Interviewer: The target is a helix-turn-helix transcriptional regulator from Bifidobacterium adolescentis, possibly a single domain of it, and the binder is a nanobody of 118 residues.

Target sequence: MQIIGYMTSHRKQHLEATDVAREFGYGREHFCRLFRKATGKTFKEFLTDLRLDDACRKLSGSSVSIASIARECGFPDTRALQTAVQRKYGIRAQEYRERYENRN

Starting nanobody: QVQLQESGGGLVQAGGSLRLSCAASAALSDLFIVGWYRQAPGKERAAAAAALRGGSTFAADSVKGRFTISRDNAKNTVYLQMNSLKPEDTAVYYCAANNEDSPYYFYWGQGTQVTVSS

Structure prediction before any mutation:
């Protein structure tokens, strides 16, 4: 629970599995195994999903540029956001915006 | 303060199904992560399944394919559909959630007992 709260709180900042493992007193490999067992996802996949939640709300609920959304939500660049949207929804961020902008 | 109230627990035979409900006192859109945790006798509390407010879901390896989490935003309720239940699923199931304002604080329900008999 504390680990998930930590990731939620720090999701918009640079965050690596090693740093979180150290924060909670785990070895990195042990942390990654337990994390995947508990969540069914890797640390990076989970963090990306947390950030993508914020990004998708901004895509559908605002006219903020896609580049600005990526920065505001903690993605390293716009390409990372586009890759995450494409992987999750099968479409690009602009198409996501167009499909859902009147649903919020 | 967010209050969470679980319901739907009970006794069921192995192979059976149950649906747990978690009613929240706040709109689900104000909660960032809502999930189900369970504590078996003599064991530590462990995650079972969770949902992000944006729709992504997570499930522990031990319940993948058998447990499905879902949300009804109109009713401020999160459900856990548990299928193909096994005796090792016997536990107290807790609903838990955080919000963006205090993401370290998880609000917890009081728990509902699920007992799976052989």
């Amino acid at each position: 629970m504390q680990i998930i709260g930590y990731m939620t709180s720090h999701r918009k900042q640079h965050l690596e599995a090693t740093d979180v493992a150290r924060e909670f007193g785990y070895g990195r490999e042990h942390f990654c195994r337990l994390f995947r067992k508990a969540t069914g996802k890797t640390f990076k996949e989970f963090l990306t999903d947390l950030r993508l939640d914020d990004a998708c709300r901004k895509l559908s609920g605002s006219s903020v540029s896609i580049a600005s959304i990526a920065r505001e939500c903690g993605f390293p660049d716009t390409r990372a956001l586009q890759t995450a949207v494409q992987r999750k929804y099968g479409i690009r961020a602009q198409e996501y915006r167009e499909r859902y902008e009147n649903r919020n | 303060q967010v209050q969470l109230q679980e319901s739907g627990g009970g006794l069921v035979q192995a192979g059976g199904s149950l649906r747990l409900s978690c009613a929240a006192s706040a709109a689900l859109s104000d909660l960032f992560i809502v999930g189900w945790y369970r504590q078996a006798p003599g064991k530590e509390r462990a995650a079972a399944a969770a949902a992000l407010r944006g729709g992504s879901t997570f499930a522990a390896d031990s319940v993948k394919g058998r447990f499905t989490i879902s949300r009804d935003n109109a009713k401020n309720t999160v459900y856990l559909q548990m299928n193909s239940l096994k005796p090792e699923d016997t536990a107290v199931y807790y609903c838990a959630a955080n919000n963006e304002d205090s993401p370290y604080y998880f609000y917890w329900g009081q728990g509902t007992q699920v007992t799976v008999s052989s």

What is the site like?

Designer: It is mostly helical, with a few loop residues, and mixes hydrophobic and charged side chains. The nanobody meets it with all three CDR loops and part of its framework. Numbering runs sequentially along each chain, with no antibody scheme. Every structure and outcome here is a model's prediction, so experiments could tell a different story. Each variant is compared with the baseline, the best design up to that point.

Interviewer: What happens with aspartate in place of Phe58, in the nanobody's CDR2?

Designer: That is predicted to weaken binding sharply. Phe58 rests against the target's Lys41, Phe46 and Asp49, whereas the variant cannot be placed on the target with confidence. Its contacts are therefore unknown, but losing the ring and putting a negative charge beside Asp49 are both plausible costs.

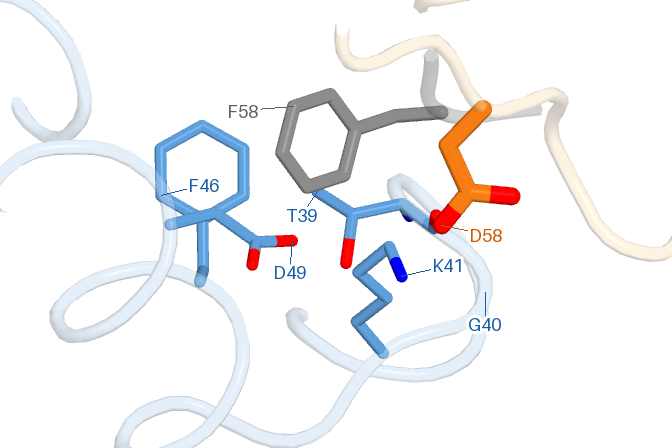
Aspartate in place of Phe58, laid onto the earlier pose near target Lys41, Phe46 and Asp49, with the old side chain gray, the new one orange and target residues blue. These views use one predicted model apiece and draw its polar contacts as dashes; the description keeps to bonds found in a majority of the models.

Interviewer: And aspartate in place of Glu100, in CDR3?

Designer: Predicted affinity is higher, and this becomes the baseline. Both acids form a salt bridge with the target's Arg11, and both lie near its like-charged Asp54. The binder's Phe32 gains contact with target Asp53. The shorter side chain may hold the bridge with less flexibility to lose, though the contacts do not establish that.

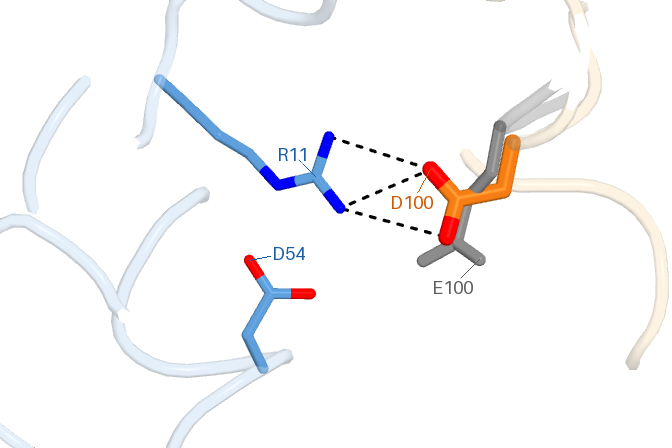
Aspartate in place of Glu100, with target Arg11 and Asp54.

Interviewer: What about tryptophan in place of Phe58?

Designer: The mutation is predicted to weaken binding. Tryptophan keeps the phenylalanine's three partners, reaches target Leu50 and hydrogen bonds to Asp49, while the binder's Leu52 picks up target Asp53. Added contacts do not guarantee a better design, and the larger ring may fit less comfortably.

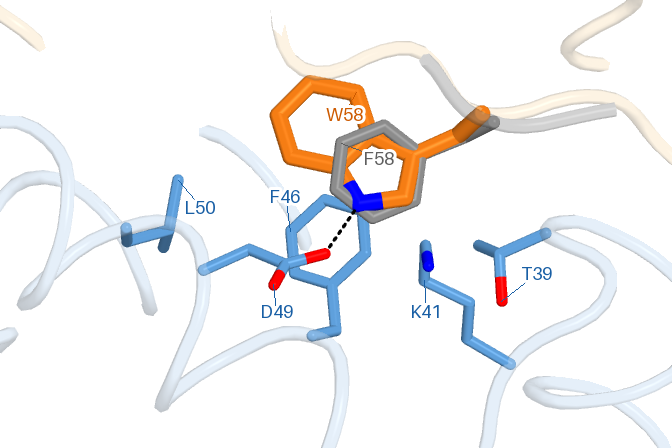
Tryptophan in place of Phe58, with target Lys41, Phe46, Asp49 and Leu50.

Interviewer: How does leucine in place of Pro103, in CDR3, fare?

Designer: Predicted affinity is much lower. Leucine lies against the target's Thr8 and Ser9 just as proline does, but the binder's Asp100 loses its salt bridge to Arg11, and Phe32 loses touch with target Asp53. Proline restricts the backbone, so I infer that it helps hold the loop in shape.

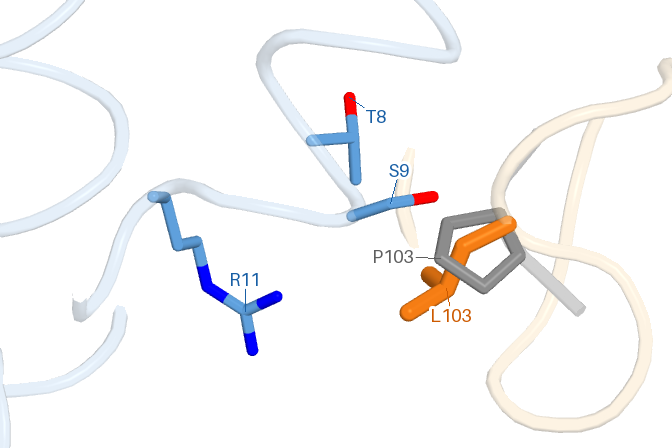
Leucine in place of Pro103, with target Thr8, Ser9 and Arg11.

Interviewer: In CDR1, what does phenylalanine in place of Ile33 do?

Designer: It leaves predicted affinity about the same, so isoleucine stays. Ile33 only grazes the target's Ile4, Thr8 and Leu50. The ring makes firmer contact with Ile4, but neighboring Phe32 comes away from target Asp53, and the two changes may cancel.

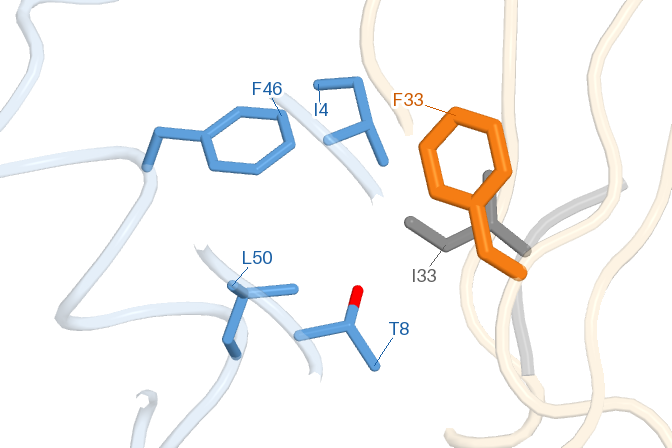
Phenylalanine in place of Ile33, with target Ile4, Thr8 and Leu50.

Interviewer: And phenylalanine in place of Gly54, in CDR2?

Designer: This is predicted to strengthen binding, and it joins Asp100 in the baseline. Glycine offers only a backbone hydrogen bond to the target's Asp53. Phenylalanine keeps that, adds one to Tyr89 and lays its ring against Asp53, Cys56 and Arg57. The binder's Leu52 and Arg53 also engage Asp53 more closely, although Arg53 stops packing against Arg57 and the binder's Ser56 loses its hydrogen bond to Lys88. Covering helix surface that glycine leaves bare probably outweighs those losses.

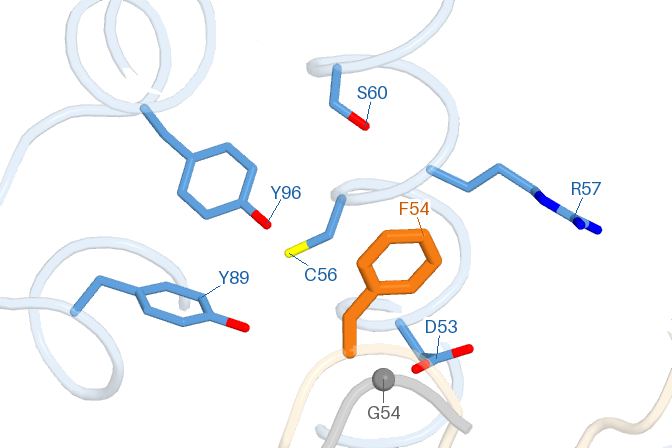
Phenylalanine in place of Gly54, with target Asp53, Cys56, Arg57 and Tyr89.

Interviewer: What comes of isoleucine in place of Phe32, in CDR1?

Designer: Predicted affinity rises, so Ile32 is carried forward too. Phenylalanine touches the target's Thr8, Arg11, Leu50 and Asp53, and isoleucine touches only Thr8. Other binder residues gain, however: Ile33 meets Leu50, Asn98 hydrogen bonds to Thr8, Ser56 recovers its bond to Lys88, and Asp100 is no longer close to target Asp54. The smaller side chain seems to give its neighbors room to settle.

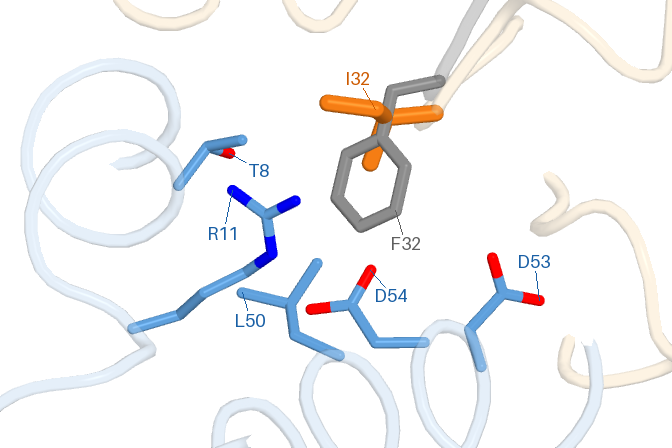
Isoleucine in place of Phe32, with target Thr8, Arg11, Leu50 and Asp53.

Interviewer: Suppose CDR3 has tryptophan in place of Tyr104?

Designer: That is predicted to weaken binding greatly. Either ring sits against the target's Gly5 and Tyr6, with a backbone hydrogen bond to Ser9. The differences lie elsewhere. The binder's Asn98 loses its bond to Thr8, and Asp100 gains a salt bridge to Arg57 but is again near the like-charged Asp54. The bulkier ring may be displacing the loop.

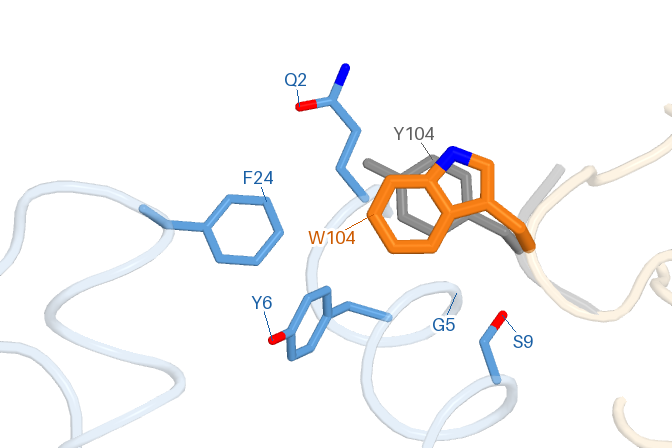
Tryptophan in place of Tyr104, with target Gly5, Tyr6 and Ser9.

Interviewer: What about isoleucine in place of Phe58?

Designer: Predicted affinity falls steeply. Isoleucine keeps the target's Lys41 and Phe46 but trades Asp49 for Thr39. The binder's Ser56 gains a hydrogen bond to Asp49, yet backbone bonds vanish in all three loops: Ser29 to target Arg57, Phe54 to Tyr89 and Tyr104 to Ser9. Taken with aspartate and tryptophan, this suggests that a flat ring of phenylalanine's size helps seat the whole nanobody.

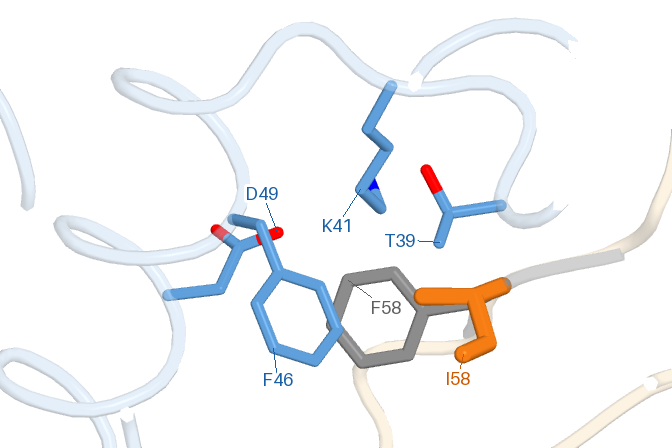
Isoleucine in place of Phe58, with target Thr39, Lys41, Phe46 and Asp49.

Interviewer: And alanine in place of Phe54?

Designer: Binding is predicted to weaken. Alanine still touches the target's Asp53 and keeps the backbone bond to it, but gives up Cys56, Arg57 and the bond to Tyr89. A new hydrogen bond from the binder's Ser56 to Asp49 does not make up the difference. This supports the idea that the ring itself matters, beyond simply replacing glycine.

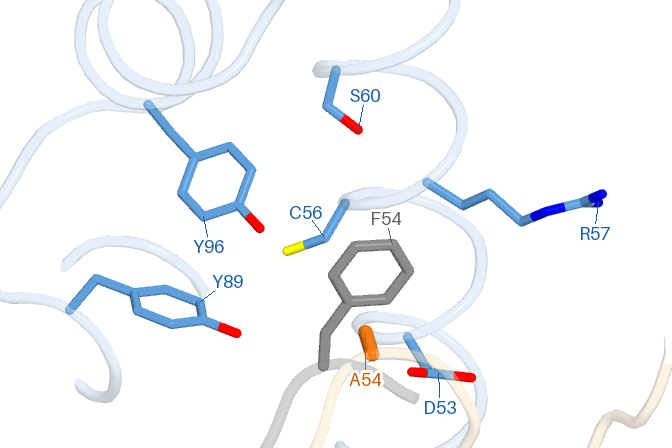
Alanine in place of Phe54, with target Asp53, Cys56, Arg57 and Tyr89.

Interviewer: How does glutamate in place of Pro103 compare?

Designer: Its predicted affinity is lower. Proline nestles against the target's Thr8 and Ser9, while glutamate merely brushes Ser9. The charge finds no partner to compensate for the lost packing, and the loop presumably becomes more flexible.

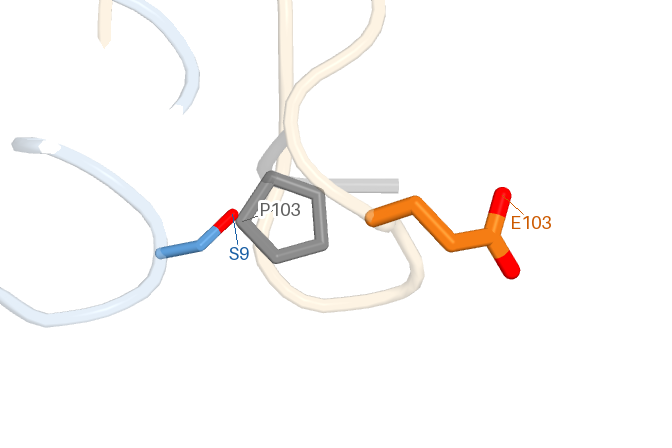
Glutamate in place of Pro103 near target Ser9, with the old binder laid onto the new pose.

Interviewer: And glutamine in place of Pro103?

Designer: Glutamine is also predicted to weaken binding. It makes no lasting contact with the target, and the binder's Asn98 loses its hydrogen bond to Thr8. Hydrophobic, charged and neutral polar replacements all fall short, which points to proline's shape and rigidity.

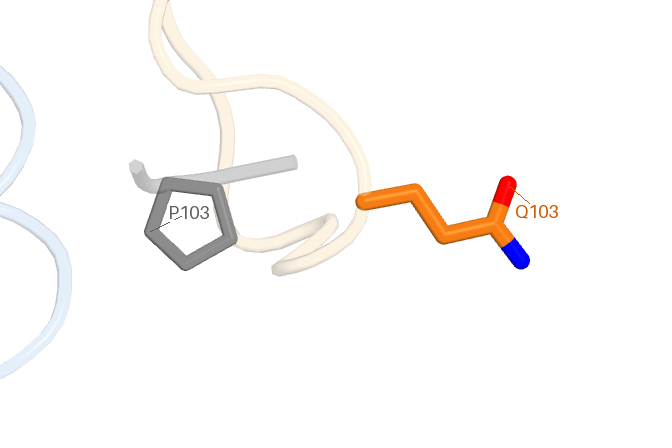
Glutamine in place of Pro103, with the old binder laid onto the new pose and no target residue near enough to draw.

Interviewer: What does tyrosine in place of Phe54 give?

Designer: Predicted affinity is essentially unchanged, and the baseline keeps phenylalanine. Tyrosine covers the same target residues, Asp53, Cys56 and Arg57, and retains both backbone bonds, though the binder's Ser56 lets go of Lys88. The shared ring appears to do the work, with the hydroxyl simply tolerated.

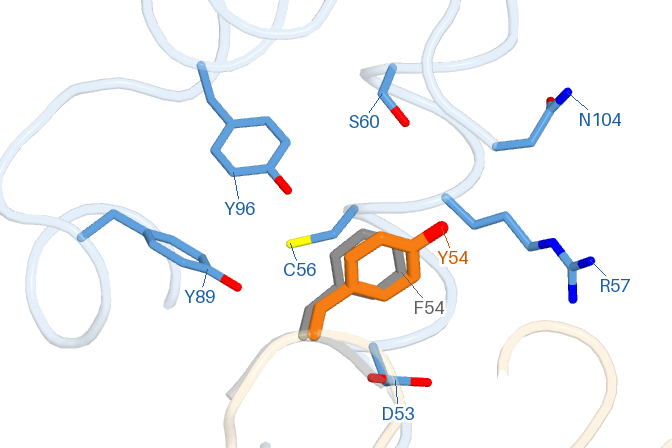
Tyrosine in place of Phe54, with target Asp53, Cys56, Arg57 and Tyr89.

Interviewer: Next door in CDR2, what about glutamate in place of the binder's Arg53?

Designer: Reversing the charge makes little difference to predicted affinity, so arginine stays. Arginine lies against the target's Asp53 and Arg57, forming a salt bridge with the first while facing a like charge in the second. Glutamate bridges to Arg57 instead and keeps the backbone bond to Asp53, though the packing and the bond from the binder's Ser29 to Arg57 are lost. With both charges nearby on the target, either sign can apparently find a partner.

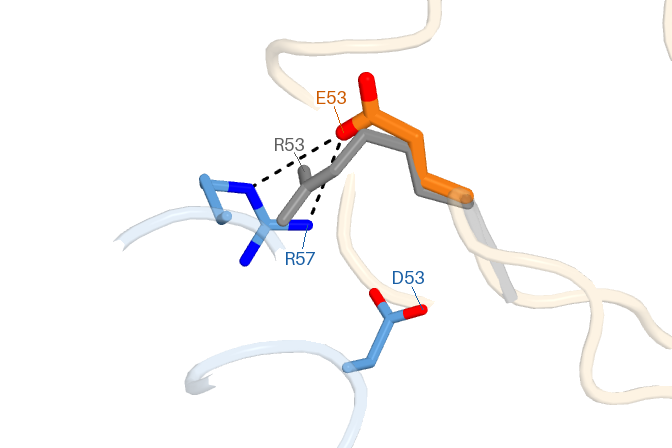
Glutamate in place of the binder's Arg53, with target Asp53 and Arg57.

Interviewer: And phenylalanine in place of Tyr104?

Designer: The variant has lower predicted affinity. The contacts with the target's Gly5, Tyr6 and Ser9 persist, and the one loss is a distant hydrogen bond from framework Lys64 to the backbone of target Gly40. Tyrosine outdoes both other rings, but the contacts do not explain why its hydroxyl matters.

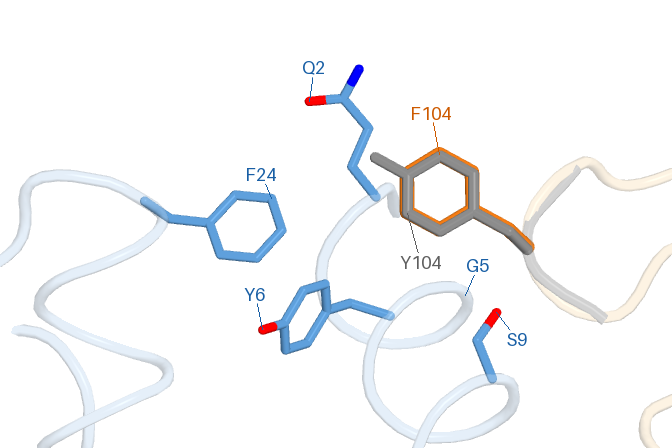
Phenylalanine in place of Tyr104, with target Gly5, Tyr6 and Ser9.

Interviewer: What happens with glutamate in place of Asp30, in CDR1?

Designer: Predicted affinity holds roughly level, and aspartate is retained. Each acid forms a salt bridge with the target's Arg57. Unlike position 100, this spot seems indifferent to the extra length.

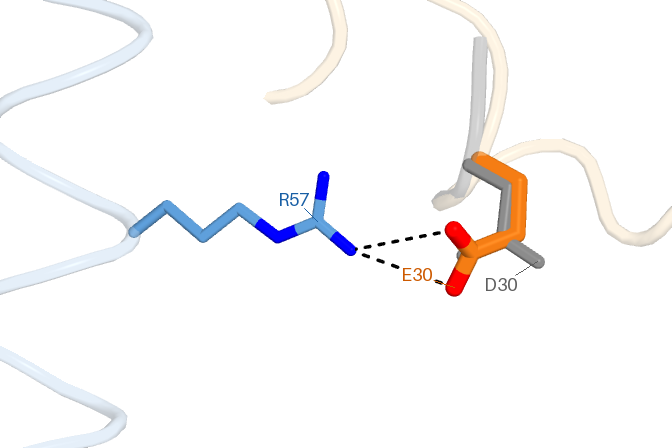
Glutamate in place of Asp30, with target Arg57.

Interviewer: And threonine in place of Asn98, in CDR3?

Designer: The mutation is predicted to weaken binding substantially. Asparagine hydrogen bonds to the target's Thr8, which threonine scarcely reaches, and the binder's Ser29 loses its backbone bond to Arg57. Threonine is polar too, but it is shorter and branches near the backbone, so it probably cannot present its hydroxyl where the amide sits.

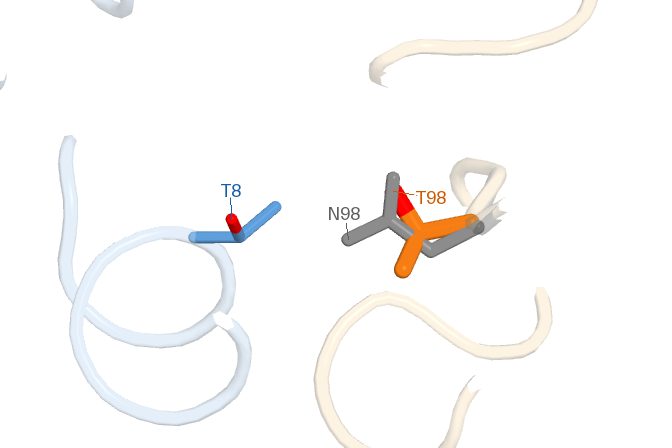
Threonine in place of Asn98, with target Thr8.

Interviewer: Which design comes out best overall?

Designer: The one with isoleucine in place of Phe32, phenylalanine in place of Gly54 and aspartate in place of Glu100. Its predicted affinity is much higher than the starting nanobody's, and its interface is modelled with confidence.

Final nanobody: QVQLQESGGGLVQAGGSLRLSCAASAALSDLIIVGWYRQAPGKERAAAAAALRFGSTFAADSVKGRFTISRDNAKNTVYLQMNSLKPEDTAVYYCAANNDDSPYYFYWGQGTQVTVSS

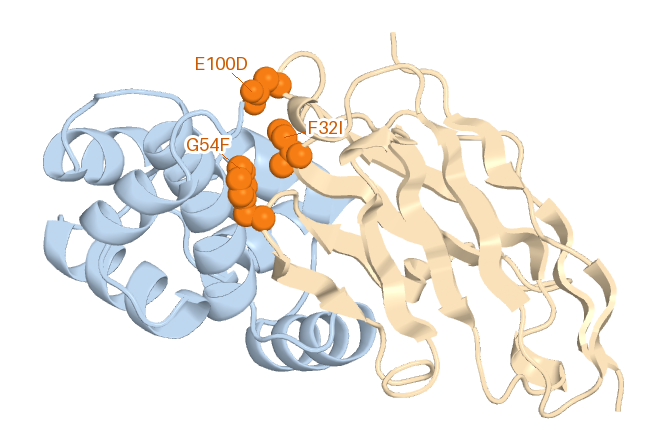
The whole final complex, with the target pale blue, the binder pale orange and the side chains that differ from the start as orange spheres.

Interviewer: So what does this target want from a binder?

Designer: In CDR2, the predictions favor phenylalanine at 58, against the target's Lys41, Phe46 and Asp49, and phenylalanine or tyrosine at 54, over Asp53, Cys56 and Arg57. In CDR3, they favor Asn98 bonding to target Thr8, the short acid Asp100 paired with Arg11, rigid Pro103 against Thr8 and Ser9, and Tyr104 over Gly5 and Tyr6. In CDR1, isoleucine suits position 32 better than phenylalanine.

There is latitude for either acid at binder position 30, isoleucine or phenylalanine at 33, and arginine or glutamate at 53. Backbone bonds from the binder's Ala59 and Asp61 to the target's Lys37 to Gly40 stretch, and framework contacts with its Met1, round out the interface, though no variant tests them.

The predictions argue against a tiny side chain at 54, an acid or a branched aliphatic residue at 58, tryptophan at 58 or 104, dropping the hydroxyl at 104, threonine at 98 and replacing Pro103. They favor side chains that fit while preserving their neighbors' contacts, even over ones that touch more of the target.